Researcher: The target is an Rpn family recombination-promoting nuclease/putative transposase from Adlercreutzia.

Target sequence: MPKRFLKFSDRWMFNRVLCEKEVCRKVLRAALGIEVGEITYLNAEQAKEPAAASRGVRMDVFAREGSRVFDIEMQVSPEDRIGRRMRYYQAAIDATELGPGEDYGLLPESFVVFFCATDPFRAGEAVYSIERVCLDAPELVAGDDSHWRVFNASAAEDVAC

Starting minibinder: MTRKQRRGPRLAQRLFREGLRRIERAGDADPDDEEAVEALDEAIEDFQAEILDAVDAHDAEDD

Modelled complex:
Amino acid sequence: MPKRFLKFSDRWMFNRVLCEKEVCRKVLRAALGIEVGEITYLNAEQAKEPAAASRGVRMDVFAREGSRVFDIEMQVSPEDRIGRRMRYYQAAIDATELGPGEDYGLLPESFVVFFCATDPFRAGEAVYSIERVCLDAPELVAGDDSHWRVFNASAAEDVAC
Amino acid sequence: MTRKQRRGPRLAQRLFREGLRRIERAGDADPDDEEAVEALDEAIEDFQAEILDAVDAHDAEDD
């Protein structure tokens, strides 16, 4: 008789693979195309509670490197409104990374990274890079230092290139 | 984004896809079966080593 079993795609398994500093560093370096130095904090199932009366979140893997923070999430069946989920997770980072009276310049550069088993945007891309853009001057760097990435494991190799 | 700029993210996507495949092959593990849990732990460590090797190989090819 089968009991509740551990699965690799389960949150537990994903967290186990990534909750090792060098593995996390290398995955982030590849996924984001940036240099990633020493991970100084790494935790699986990281709780973030922006306010007592608001919805908290539990992040699959949360990492800190220097003054940058990374939220790495797995979604086996991503919801239709994944962008709103990413927005709320970003808000949870911001609300817990800045204390009372602290200058907004102390907000860390942040990366919210979702690995999805299926395509949450249904546009066929292997990787979606989501950034804030000034529509009136697209070359302008907004300077918010928040970056979102969505990886789609189901993307066809020929199309995803 | 250029083809070169997409190589790292494409590697990360392929590694995630490979991880999903390993779950399908390995099946579930009974948490009370010590041998099954140890085999699963070893599979995790093996995949972690593959990730490290794949990214190192990718970094060497970029330059």

Modeller: All structures and binding effects here come from computation, not measurement.

Researcher: The first mutant swaps three binder residues: L11F, D32F and D59P. L11 in helix 1 grazes target A30, while D32 in the loop and D59 in helix 2 form salt bridges with target K3 and R29. What happens?

Modeller: It is predicted to impair binding severely, and no reliable pose emerges. Lost charge pairs or a helix-breaking proline could be responsible. The starting design remains our reference.

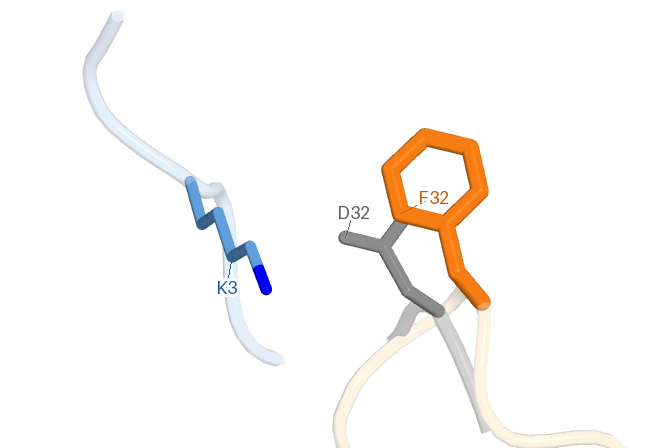
D32F beside target K3, with the old side chain gray, the new one orange and target residues blue. Each close-up shows one of several predicted models, with close polar atoms joined by dashes; only those that persist from model to model count as bonds in the text.

Researcher: What about L20F alone? That helix 1 leucine rests against target A117.

Modeller: This is predicted to impair binding. The ring reaches target F14, M74, V76, C116, A117 and A153, but binder F16 trades target C116 and A153 for L18 and V27. The newcomer probably displaces its neighbour, so extra contact need not mean a better fit.

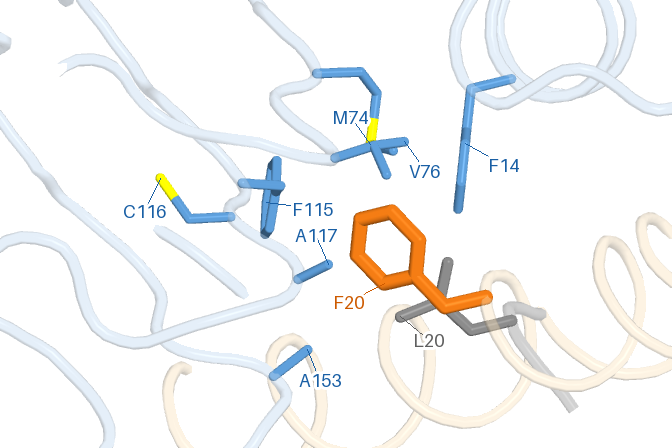
L20F among target F14, M74, V76, C116, A117 and A153.

Researcher: Take I23V, A29I and Q48W. Binder I23 lies against target F8, S9 and M13, and A29 makes a backbone hydrogen bond with target L6. Q48, in helix 2, hydrogen-bonds to the backbone of target R16 and V17 and touches V23.

Modeller: Together they are predicted to impair binding greatly. The valine keeps only target S9, the isoleucine meets F8 instead of L6, and the tryptophan packs without glutamine's hydrogen bonds. Any of these losses could matter.

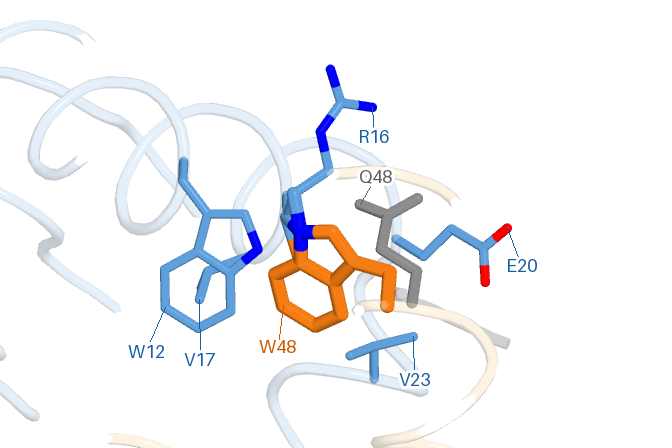
Q48W near target R16, V17 and V23.

Researcher: And F16V? This helix 1 ring sits among target F14, M74, F115, C116 and A153.

Modeller: That single swap is predicted to impair binding sharply. Valine retains target M74, F115 and A153 but loses F14 and C116. It seems too small for this hydrophobic pocket.

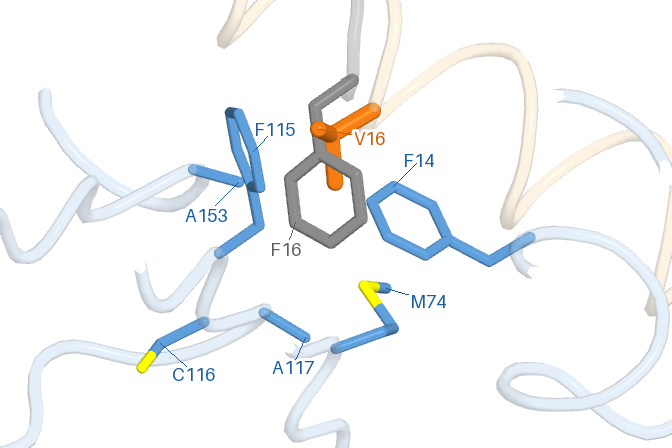
F16V with target F14, M74, F115, C116 and A153.

Researcher: How does P9M fare? The proline, in helix 1, contacts target V127 and F151.

Modeller: It is predicted to improve binding, and becomes the reference. Methionine keeps target V127 and adds a backbone hydrogen bond to target A30, while binder Q5 gains one to target G33. Proline has no backbone NH to donate, so replacing it plausibly lets this stretch fasten down.

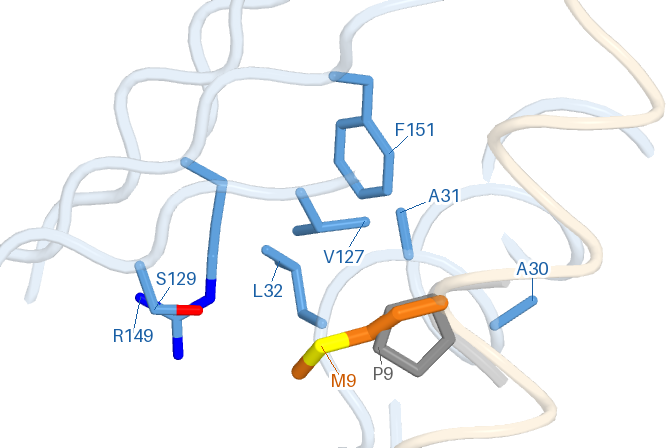
P9M with target A30, V127 and F151.

Researcher: Consider D30S, P31Y and L52D. In the binder's loop, D30 pairs with target K3 and touches F5, and P31 skims target R4 and F5. Binder L52 leans on target E22, V23 and K26.

Modeller: The combination is predicted to impair binding heavily. The serine and tyrosine make only glancing contact, and the aspartate exchanges leucine's packing for a salt bridge with target K26. That may be a poor trade, though the loop swaps could share the blame.

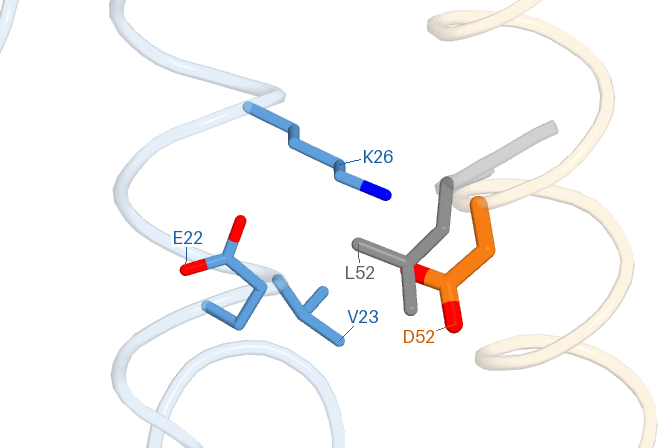
L52D beside target E22, V23 and K26.

Researcher: What of A12L, F16Y and A29I? Binder A12 nestles against target A30, A31 and F151, F16 fills its pocket, and A29 bonds to the backbone of target L6.

Modeller: These are predicted to impair binding by a wide margin. The isoleucine keeps its bond and the leucine reaches target V27 and F115, but the tyrosine loses target F14, F115 and C116. Binder Q5 and M9 also lose their hydrogen bonds. Added bulk or a buried hydroxyl may unseat helix 1.

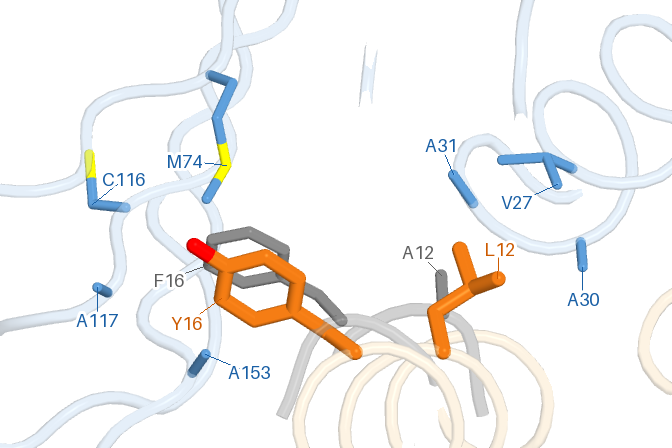
F16Y and A12L with target V27, A30, A31, M74 and A153.

Researcher: In helix 2, take I51W, L52F and D59W. The old residues meet target V23, the target's E22, V23 and K26 patch, and target R29, respectively.

Modeller: This mutant is predicted to impair binding drastically, with no dependable placement on the target. The rings may be too bulky for this face, and tryptophan cannot form aspartate's salt bridge.

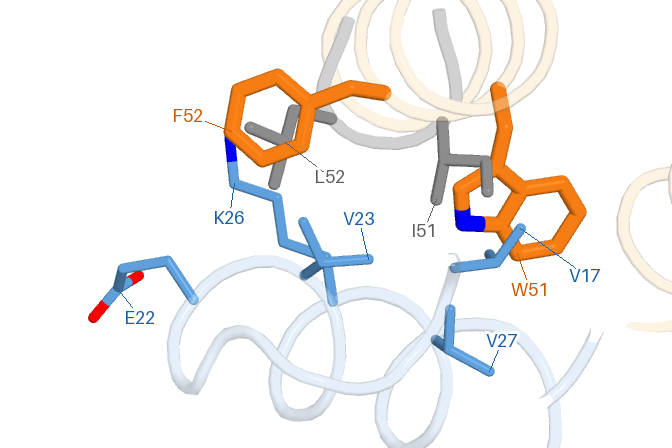
L52F and I51W near target E22, V23 and K26.

Researcher: And M9L, D30L and Q48E? Binder M9 holds target A30 and V127, D30 pairs with target K3, and Q48 bonds to the backbone of target R16 and V17.

Modeller: They are predicted to impair binding badly, again leaving the pose uncertain. Glutamate lacks glutamine's donor amide, and leucine cannot pair with lysine, but neither explanation is tested separately.

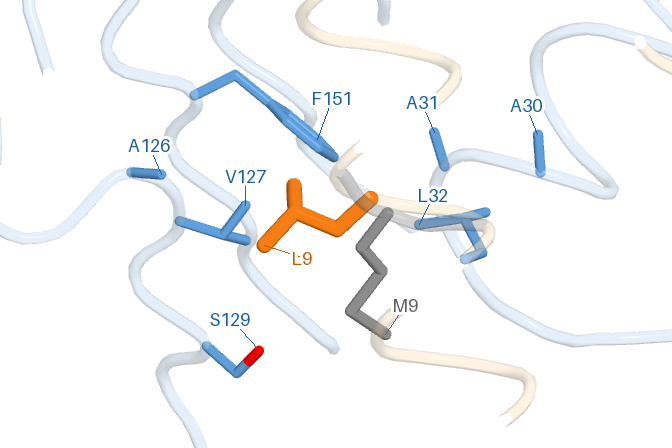
M9L, overlaid on the reference pose, with target A30, V127 and F151.

Researcher: What does G8N do? This helix 1 glycine only brushes target A30 and A31.

Modeller: It is predicted to impair binding strongly. Asparagine presses on target A30, and binder Q5 loses its hold on target G33. The helix probably passes too close here to leave room for that side chain.

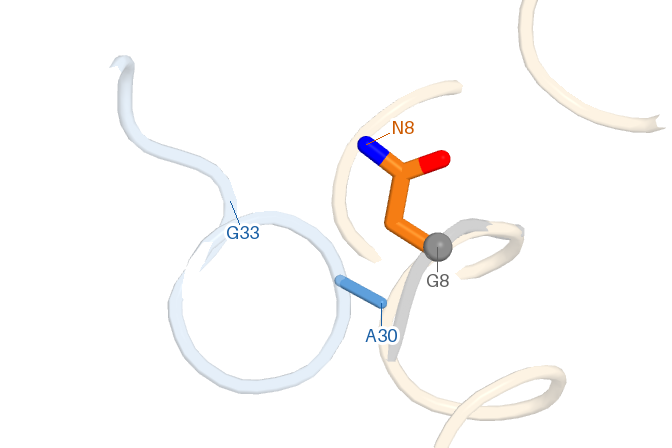
G8N beside target A30 and G33.

Researcher: How about R22A, D30Q and I51M? Binder R22 hardly reaches target F8, D30 has its K3 salt bridge, and I51 rests on target V23.

Modeller: The set is predicted to impair binding profoundly. No trustworthy pose is found, so contacts cannot explain why.

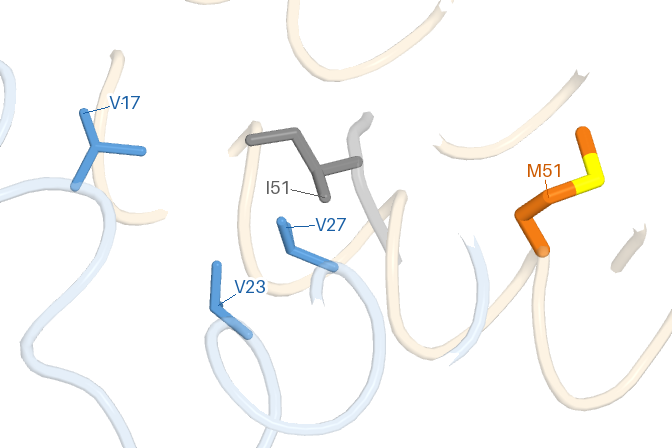
I51M, overlaid on the reference pose, with target V17, V23 and V27.

Researcher: Take I23M, E24R and D59E. Binder I23 lies by target F8, S9 and M13, its neighbour E24 has no lasting contact, and D59 pairs with target R29.

Modeller: This mutant is predicted to improve binding and takes over as the reference. Methionine settles against target D10, M13 and F14, arginine pairs with target D10, and glutamate reaches both target K26 and R29. Longer reach and matched charges may all contribute, even though binder D32 loses its bridge to target K3.

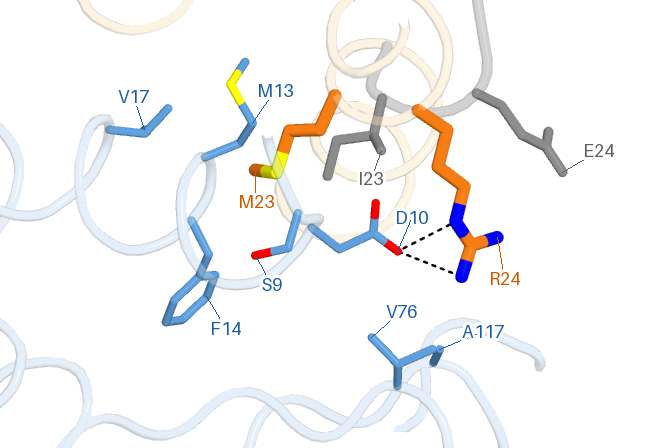
I23M and E24R with target D10, M13 and F14.

Researcher: What about G19L, D30E and A43D, in helix 1, the loop and helix 2? None of the old residues steadily touches the target in this reference.

Modeller: They are predicted to improve binding, and all are carried forward. Leucine covers target M13 and F14, while the glutamate and aspartate just graze target F8 and M13. Binder M23 also gains target M74, and binder G27 hydrogen-bonds to target S9. Added hydrophobic packing and a steadier helix without glycine are plausible reasons, though leucine's share is not isolated.

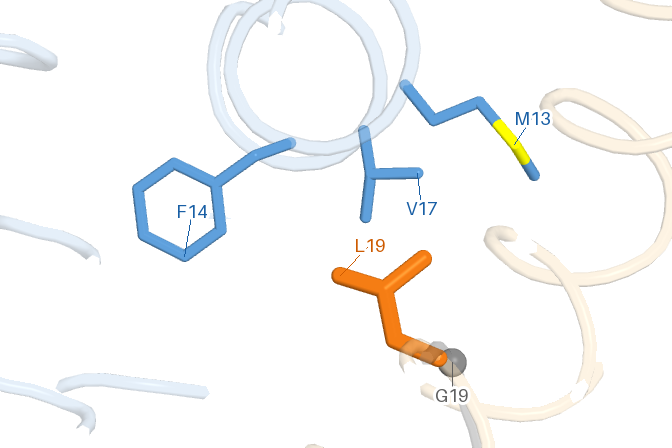
G19L with target M13, F14 and V17.

Researcher: And L19P, D41F and D43E? Binder L19 covers target M13 and F14, D41 hydrogen-bonds to target W12, and D43 skims target M13.

Modeller: This is predicted to impair binding steeply, and the pose moves. Proline keeps only target F14, phenylalanine touches W12 without the hydrogen bond, and glutamate still skims M13. Binder F16 slips away from target C116 and A153, perhaps because proline distorts helix 1.

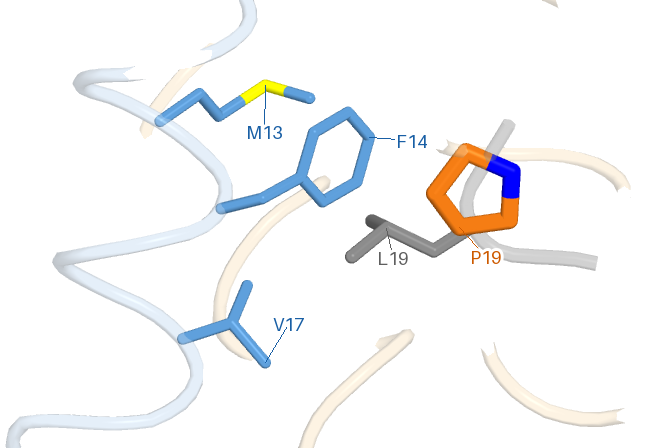
L19P with target M13, F14 and V17.

Researcher: What happens with A12V? The alanine now contacts target A31 and F151.

Modeller: Binding is predicted to stay about the same, so the reference stands. Valine adds target A30 and F115, while binder R10 loses target A126. A little more bulk appears to be tolerated without reward.

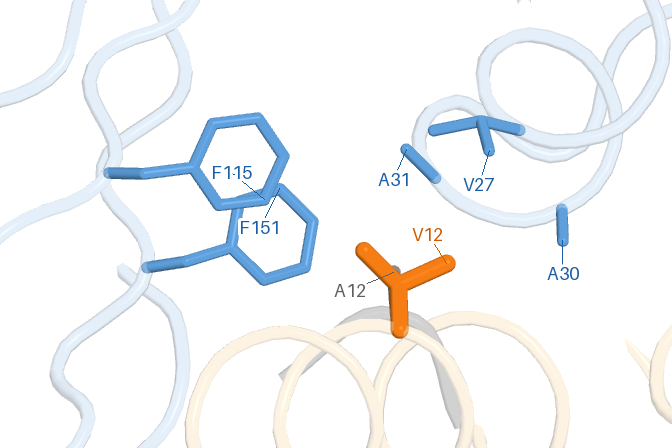
A12V among target A30, A31, F115 and F151.

Researcher: Consider Q13R, R14Y and Q48R. Binder Q13 touches target A126 and bonds to the backbone of target N152 and A155. Binder R14 grazes target E157, and Q48 bonds to the backbone of target R16 and V17.

Modeller: Little change in binding is predicted, and the swaps are not kept. Both new arginines preserve the backbone bonds, and the tyrosine finds no stable partner. Binder R13 gains a salt bridge with target D158 as binder R10 loses its own, and binder R48 sits near the like-charged target R16. Gains and losses may cancel.

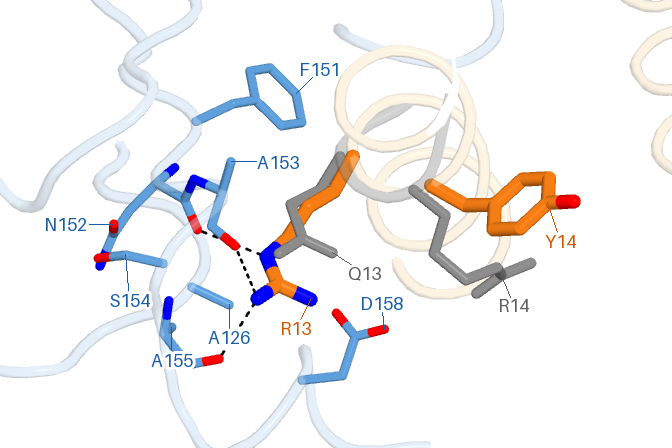
Q13R and R14Y with target A126, N152, A155 and D158.

Researcher: Which design comes out best overall?

Modeller: The one carrying P9M, G19L, I23M, E24R, D30E, A43D and D59E. It is predicted to bind far better than the start, with a confidently modelled interface.

Its sequence: MTRKQRRGMRLAQRLFRELLRRMRRAGDAEPDDEEAVEALDEDIEDFQAEILDAVDAHEAEDD

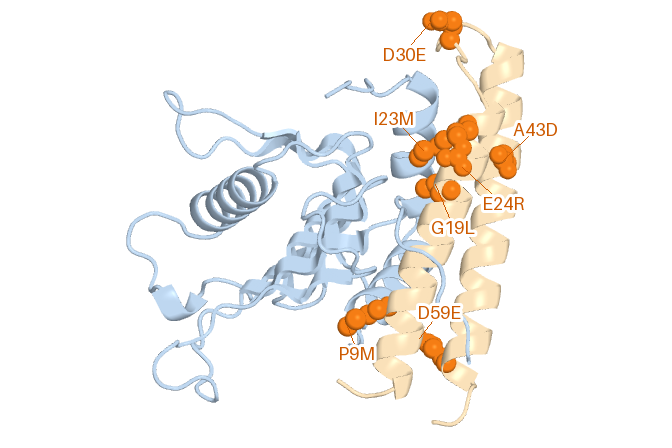
The final complex, with the target pale blue, the binder pale orange and side chains that differ from the start as orange spheres.

Researcher: What does this target want from a binder?

Modeller: On binder helix 1, the predictions favor phenylalanine at 16, in the pocket around target F14, M74 and F115, with leucine rather than another ring at 20. They favor glycine at 8, methionine over proline at 9, and alanine or valine at 12. Leucine at 19 and methionine at 23 cover target M13 and F14, though each arrived with other swaps. Hydrogen-bond donors at 13 and 17 engage the target backbone from N152 to A155.

On helix 2, the best model lays aliphatic residues at 40, 44, 51, 52 and 55 along the target's helices. A donor at 48 holds the backbone of target R16 and V17, and acids at 56 and 59 meet target K26 and R29.

The clearest things to avoid are shrinking binder position 16 and crowding positions 8 and 20. From combined swaps only, the predictions also disfavor new prolines in the helices, bulky rings on helix 2's contact face and an acid in place of binder L52.